# Reading a minibinder's interface with a 2'-5' RNA ligase

The target is a 2'-5' RNA ligase from an unclassified Bosea, possibly a single domain of it: MNARLRASNRLRGPDKYHVTLRGIAVPDGSFGQSIAMARTVADAIRRTSFAVMFDQAASFGKPPKYAFSLTTRADLPAANSLSATLLDDLRHAGLKVDGSSFQPHVTLFYDRRRREPIDLPELRWQVRAFVLIESIDNRKYVILGSWPLG

The starting design is a 73-residue minibinder: MPPFLSPEEQARLRALGGPGVLIYRIVRYYLLRAGLIDPDDVLDDDDDDDFDDDDDGYLALAFYPPEVEVRAR

Predicted starting complex, target first:
């Protein structure tokens, strides 16, 4: 391996580790209205809590910036179902939401190169709530609301 | 740090920095062994000059890891 390609990558701070269920575009800076609409959708969600499990790290995205991320090849049907419901309900409320396939993952670091996946021990947790967050200048996330799962 | 922590050590790490710190310690161990990260990197570098197209300037519905269980292979 080329010594210059030995990673100078930095792991993201652990306070940034999360799984995005759906991103919401906010055109024209209408954040207040978009927040209110998103909160109304979230208020109506009735779902049981569910487990997730991650057992590998793999590259997501495309050049020149791959997100090397905690992920799994296992099926996570409850997470997938919640993400799909949020897509439909957010769009029905009038929000602009990217409809791309949901692949649960936690971004660990960014890399210019795609890397081979690596196996990890199983990292498991119970998802007992979801949150609405605002991303400010890619430096911090502000939690705007939290909704329990049953 | 060993990849297989006792339940007591897991609880202690959670108390020190929350559940993300346990994930961080585990993934750091494996990523260093794989040569994918540099051991000289600082944990609390919050400079996100990284180009993260998914997170900037918008809202998201998401979940955070509240409590993480580690299972040996």
């Amino acid at each position: 391996m080329n010594a210059r390609l030995r990673a100078s990558n930095r792991l993201r701070g652990p306070d940034k580790y999360h799984v995005t269920l759906r991103g919401i575009a906010v055109p024209d800076g209408s954040f207040g209205q978009s927040i209110a609409m998103a909160r109304t959708v979230a208020d109506a969600i009735r779902r049981t809590s569910f487990a997730v499990m991650f057992d590998q790290a793999a590259s997501f995205g495309k050049p020149p910036k791959y997100a090397f991320s905690l992920t799994t090849r296992a099926d996570l049907p409850a997470a997938n179902s919640l993400s799909a419901t949020l897509l439909d309900d957010l769009r029905h409320a009038g929000l602009k939401v990217d409809g791309s396939s949901f692949q649960p993952h936690v971004t660990l670091f960014y890399d210019r190169r795609r890397r081979e996946p690596i196996d990890l021990p199983e990292l498991r947790w119970q998802v007992r709530a979801f949150v609405l967050i605002e991303s400010i200048d890619n430096r911090k996330y502000v939690i705007l609301g939290s909704w329990p799962l049953g | 740090m060993p990849p297989f922590l006792s339940p007591e050590e897991q609880a202690r790490l959670r108390a020190l920095g929350g559940p993300g710190v346990l994930i961080y310690r585990i993934v750091r161990y494996y990523l260093l062994r794989a040569g994918l990260i540099d051991p000289d990197d600082v944990l609390d570098d919050d400079d996100d000059d990284d180009f993260d197209d998914d997170d900037d300037g918008y809202l998201a519905l998401a979940f955070y890891p509240p409590e993480v269980e580690v299972r040996a292979r």

The binder's second helix rests against target Leu11, Tyr17, Leu108, Pro121 and Leu123. Its first strand runs between two target segments, Val19 to Ile24 and Val131 to Ser135, hydrogen-bonding to both backbones. Its second strand pairs with target Glu122 and Arg124.

Every structure and binding outcome here is a computed prediction, with no measurement behind it. Each step mutates the running best, and its mutations carry forward only if they improve on it.

## 1. D47F and V70N

Binder Asp47 grazes target Arg139, while binder Val70 packs against target Pro121 and Leu123. What follows from making the first aromatic and the second polar?

Result: Predicted binding is about unchanged. The pose shifts and neither new residue holds a steady contact, suggesting that Val70's packing is dispensable.

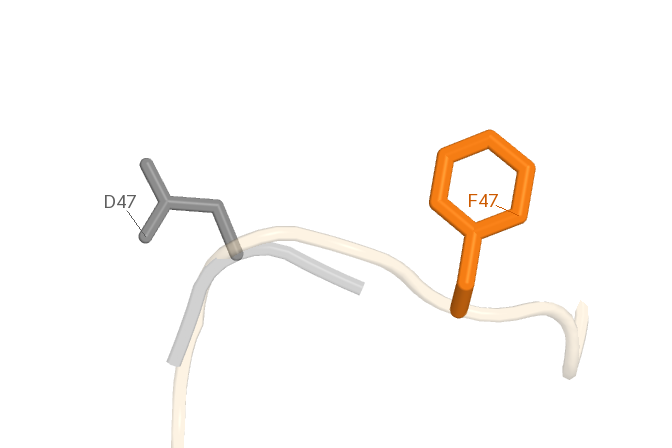
D47F, with the old binder overlaid on the new pose and no target residue near enough to draw; close-ups show old side chains gray, new ones orange and target residues blue. These views use one predicted model apiece and draw its polar contacts as dashes; the text follows the consensus of the predictions, so the two can differ.

## 2. F63N and E67M

Binder Phe63 bonds to target Val19's backbone and nestles among Val19, Leu21, Val52, Trp125 and Val127. Binder Glu67 brushes target Arg124 and Trp125. How do asparagine and methionine compare?

Result: The pair is predicted to diminish binding. The pose moves, Asn63 only skims target Pro14 and Tyr17, and Met67 stays peripheral. Losing the ring from a hydrophobic pocket is the likelier cause, though neither mutation is tested alone.

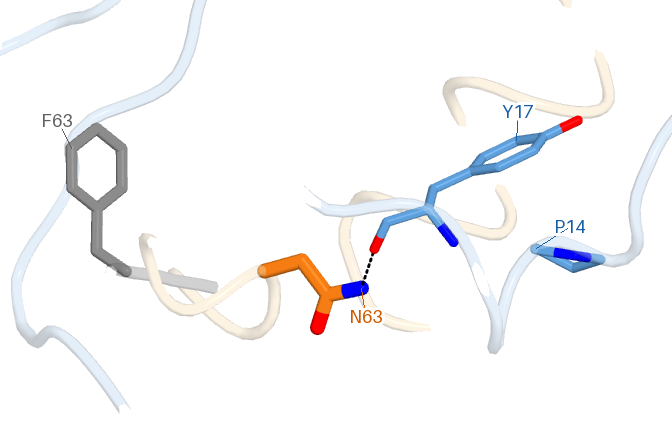
F63N near target Pro14 and Tyr17, with the old binder overlaid on the new pose.

## 3. L36R and D45E

Binder Leu36 packs on target Phe68 and Arg115, and its backbone bonds to Asn9. Binder Asp45 has no steady partner. What happens with a positive charge at 36 and a longer acid at 45?

Result: Little change in binding is expected. Arg36 still lies against target Arg115 and bonds to Glu116's backbone, perhaps offsetting its lost contacts. Glu45 remains unengaged.

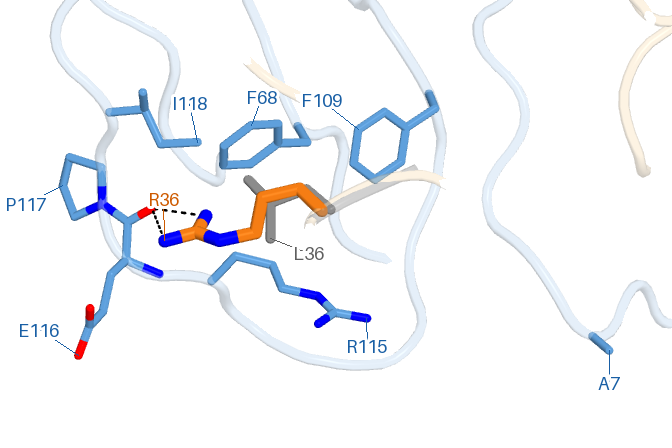
L36R among target Phe68, Arg115 and Glu116.

## 4. D56A and E69R

Binder Asp56 makes no lasting contact, and binder Glu69 pairs backbone to backbone with target Arg124. How does the design respond to removing one charge and reversing another?

Result: The prediction stays about level. Neither new residue engages the target, so the backbone pairing at 69 appears expendable.

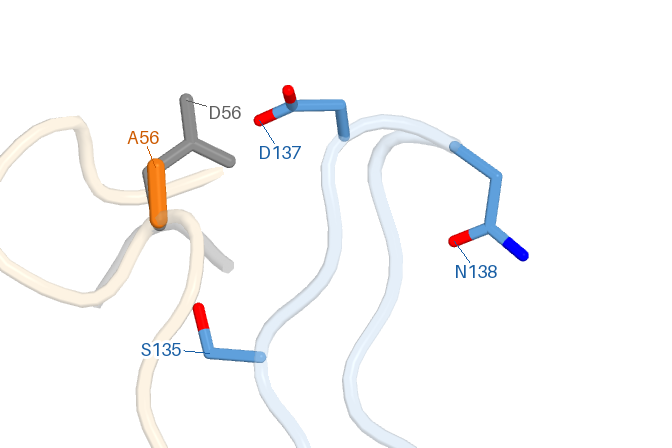
D56A near target Ser135, Asp137 and Asn138.

## 5. I37V and P66S

Binder Ile37 packs on target Leu11 and Phe109, and binder Pro66 on target Trp125. What do a shorter branch and a small hydroxyl side chain do here?

Result: Together they are predicted to boost binding, and this design becomes the running best. Val37 only brushes target Asn9 and Leu11. Ser66 bonds to target Gln126's backbone, and binder Tyr64 gains a backbone hydrogen bond to target Trp125. A more flexible loop may settle better, but the credit belongs to the pair.

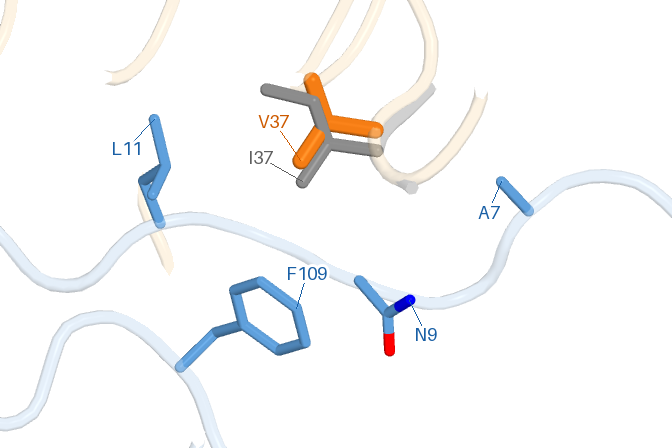
I37V beside target Asn9, Leu11 and Phe109.

## 6. L43W and E69D

Binder Leu43 touches target Leu11, and binder Glu69 has its backbone bond to target Arg124. Does a large ring or a shorter acid matter?

Result: The pair is expected neither to help nor to hurt. Trp43 lies on target Gly13 and Pro14, apparently trading one surface contact for another. Asp69 keeps the backbone bond.

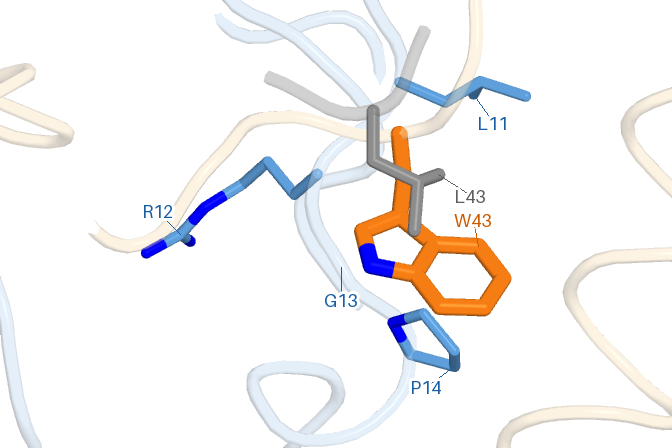
L43W alongside target Leu11, Gly13 and Pro14.

## 7. L31A and D50S

Binder Leu31 rests on target Phe109, while binder Asp50 has no stable contact. What comes of shrinking both?

Result: Modelled binding holds roughly steady. Ala31 grazes target Ile118, and Ser50 grazes target Tyr110 and Ser135. Binder Leu36 now reaches target Phe109, which may compensate.

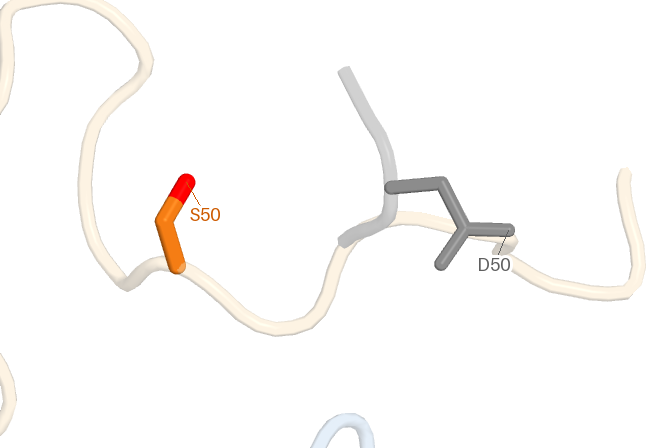
D50S, with the old binder overlaid on the new pose and no target residue within drawing range.

## 8. P65W and S66I

Binder Pro65 sits against target Trp125, and binder Ser66 bonds to target Gln126's backbone. How does this loop take two larger hydrophobic residues?

Result: This step is expected to hurt badly. Trp65 packs on target Tyr17, Val106 and Trp125 and bonds to Tyr17's backbone. However, Ile66 cannot make serine's side-chain bond, and binder Tyr64 loses its bond to target Trp125. The added bulk probably distorts the loop, outweighing the new packing.

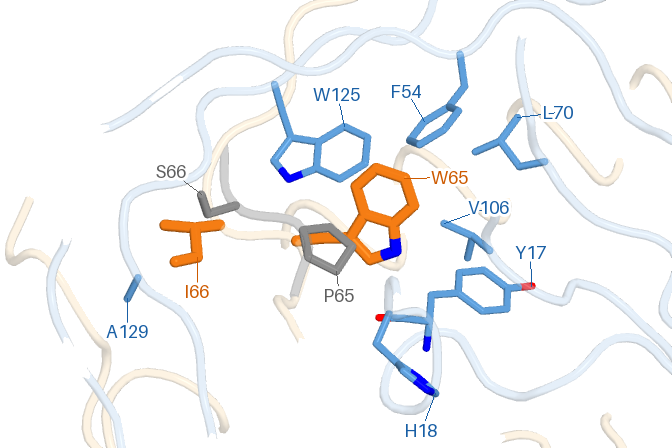
P65W and S66I near target Tyr17, Val106 and Trp125.

## 9. E69A and A72R

Binder Glu69 meets target Arg124 through the backbone, and binder Ala72 has no regular partner. What if alanine goes to 69 and arginine to 72?

Result: No real change is predicted. Ala69 preserves the bond, which needs no acidic side chain, and Arg72 merely skims target Pro121.

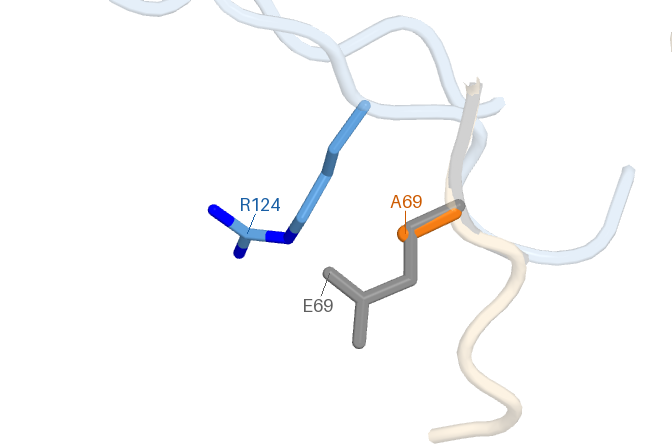
E69A beside target Arg124.

## 10. I26Y and L36I

Binder Ile26 packs on target Pro121 and Leu123. Binder Leu36 bonds to target Asn9 and touches Phe68, Arg115 and Ile118. How do tyrosine and isoleucine fare?

Result: Expected binding remains much the same. Tyr26 adds target Leu120 and a bond to Pro121's backbone, while Ile36 adds target Phe109. Binder Leu31 and Val70 give up those same partners, Phe109 and Pro121 respectively, so the gains may cancel.

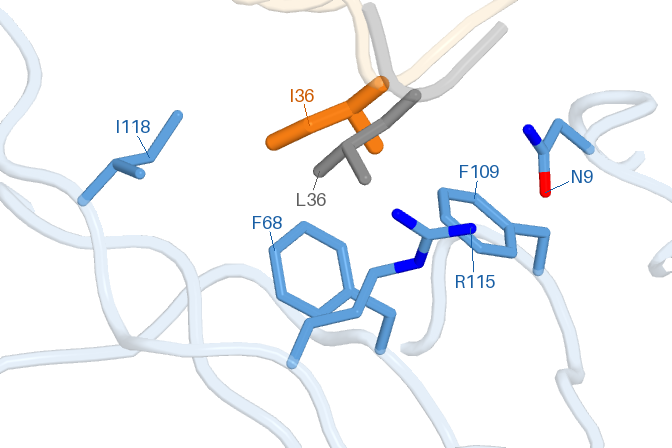
L36I among target Asn9, Phe68, Phe109, Arg115 and Ile118.

## 11. I26V and L61Y

Binder Ile26 lies on target Pro121 and Leu123. Binder Leu61 pairs with the backbone of target Leu21 and Arg22 and packs among Leu86, Leu90, Phe130 and Leu132. What if one shrinks and the other grows?

Result: The prediction hardly moves. Both keep their contacts, and Tyr61 also reaches target Leu21, Ile24 and Ala38, bonding to Ala38's backbone. This pocket seems to have room for a ring.

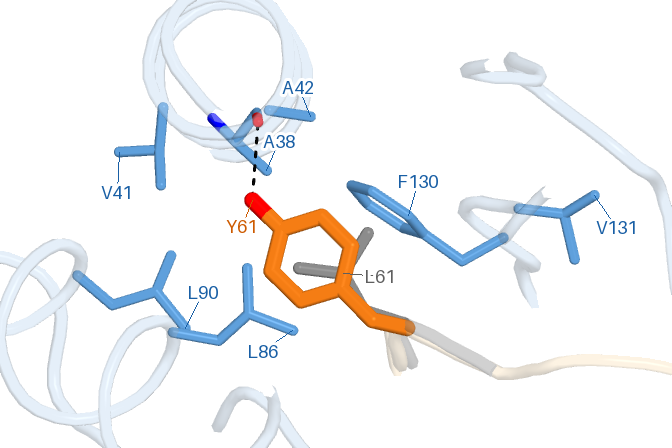
L61Y surrounded by target Ala38, Leu86, Leu90 and Phe130.

## 12. Y29R and Y30E

Binder Tyr29 has no firm contact, whereas binder Tyr30 packs on target Leu120 and Pro121. What happens when both rings become charged side chains?

Result: Binding is predicted to stay similar. Arg29 brushes target Pro121, and Glu30 keeps both partners, so this patch apparently needs no ring.

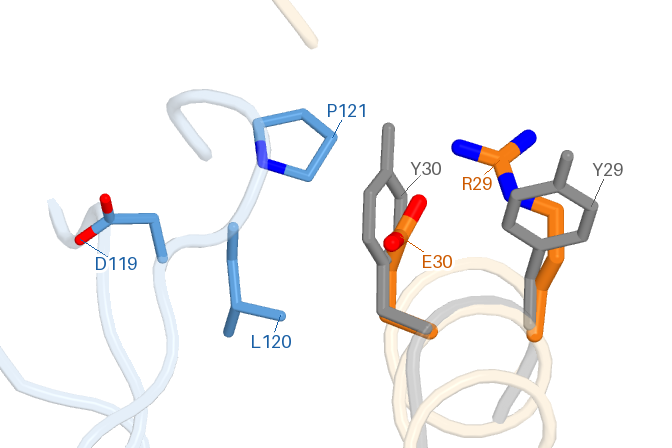
Y29R and Y30E near target Asp119, Leu120 and Pro121.

## 13. Y58P and Y64I

Binder Tyr58 touches target Phe31 and pairs with Ser135. Binder Tyr64 packs on target His18 and Val131, and its backbone bonds to Trp125. How do proline and isoleucine serve at these ends of the strand?

Result: Neither gain nor loss is expected. Pro58 adds target Val26, while Ile64 loses the ring's packing. Both backbone bonds survive, which may be what counts.

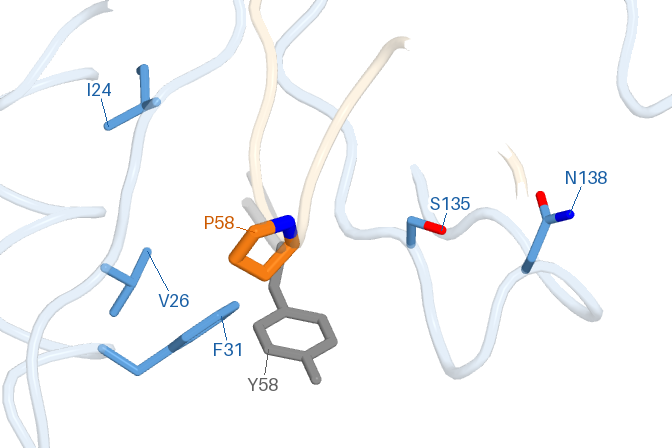
Y58P near target Val26, Phe31 and Ser135.

## 14. A60Y and F63R

Binder Ala60 pairs with and touches target Ile133. Binder Phe63 fills the pocket of target Val19, Leu21, Phe50, Val52, Trp125 and Val127. What do tyrosine and arginine bring to the strand?

Result: They are predicted to diminish binding sharply. Both stay paired through the backbone, and Tyr60 touches target Thr20 and Gly23, but Arg63 packs only on target Val127. As with asparagine, a polar group probably suits this pocket poorly, although crowding by Tyr60 could contribute.

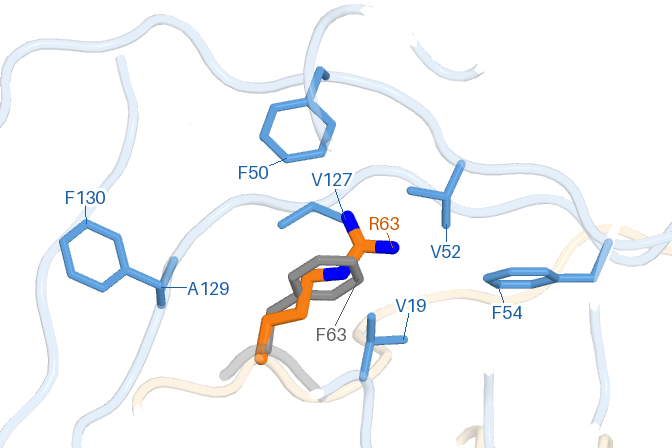
F63R among target Val19, Phe50, Val52 and Val127.

## 15. L43A and Y64F

Binder Leu43 contacts target Leu11. Binder Tyr64 rests on target His18 and Val131 and bonds to Trp125. What is the effect of trimming the leucine and removing the hydroxyl?

Result: Computed binding is essentially level. Ala43 just grazes target Leu11, and Phe64 keeps all of tyrosine's contacts, so the hydroxyl looks unnecessary.

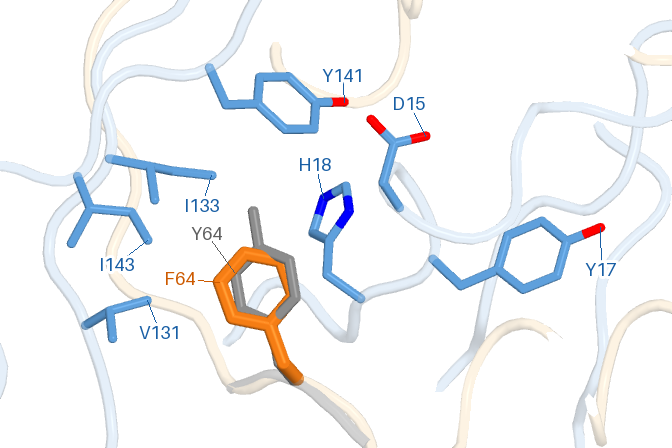
Y64F beside target His18 and Val131.

## 16. D50E and R73Q

Binder Asp50 lacks a steady partner. Binder Arg73 forms a salt bridge and a hydrogen bond with target Asp55 and lies along Asp119, Leu120 and Pro121. How do glutamate and glutamine compare?

Result: The expected effect is negligible. Glu50 stays free, and Gln73 only brushes target Glu122. A salt bridge at the chain's end may contribute little.

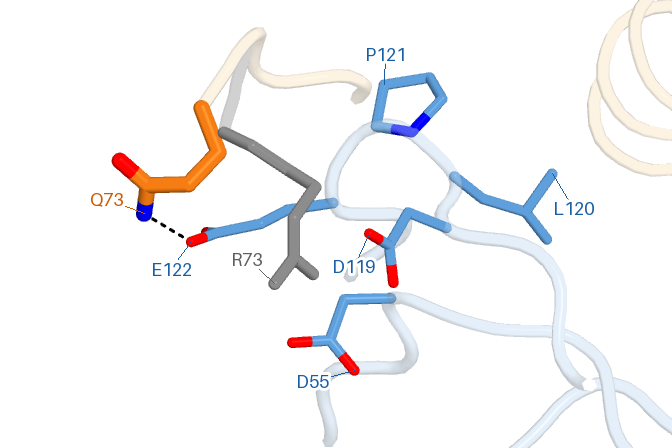
R73Q near target Asp55, Pro121 and Glu122.

## 17. L5P and D41E

Binder Leu5 makes no steady target contact, and binder Asp41 packs against target Arg10. What follows from a proline at 5 and a longer acid at 41?

Result: The pair is expected to help, and it joins the running best. Pro5 stays unengaged and Glu41 still touches target Arg10, so their own contacts do not explain the gain. Elsewhere, binder Leu36 pairs backbone to backbone with target Asn9, and binder Ile23 and Leu31 reach target Trp125 and Leu11 respectively, suggesting a subtle reseating.

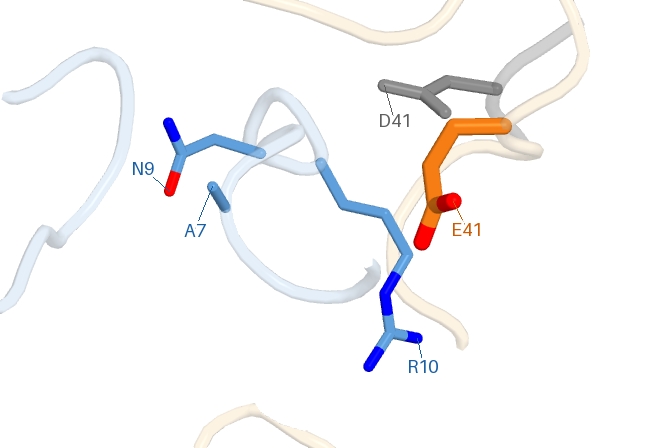
D41E near target Ala7, Asn9 and Arg10.

## What this target wants from a binder

The overall best carries L5P, I37V, D41E and P66S. It has a confidently modelled interface and is predicted to bind far better than the start.

Its sequence is: MPPFPSPEEQARLRALGGPGVLIYRIVRYYLLRAGLVDPDEVLDDDDDDDFDDDDDGYLALAFYPSEVEVRAR

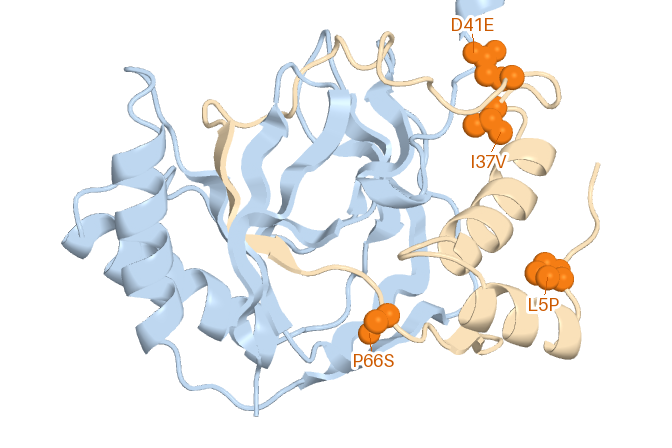
The final complex, with the target pale blue, the binder pale orange and side chains that differ from the start as orange spheres.

The predictions favor a binder strand at 58 to 63 that pairs with the target on both sides. Phenylalanine suits binder position 63, in the pocket of target Val19, Leu21, Val52, Trp125 and Val127. Position 61 accepts leucine or tyrosine. Binder Leu59 and the helix residues Ile23, Tyr24 and Val27 supply further hydrophobic packing, though none is varied here.

In the loop after the strand, the predictions favor Pro65 and a small, polar Ser66, with binder residue 64 bonding through its backbone to target Trp125. Binder Pro5, Val37 and Glu41 are worth keeping, though each arrives with a partner mutation. Positions 26, 30, 36, 43, 69 and 73 tolerate varied side chains.

The changes to avoid, each seen only in paired mutations, are polar or charged residues at binder position 63 and bulky hydrophobic ones at 65 and 66 together. Extra contacts alone do not reliably improve predicted binding.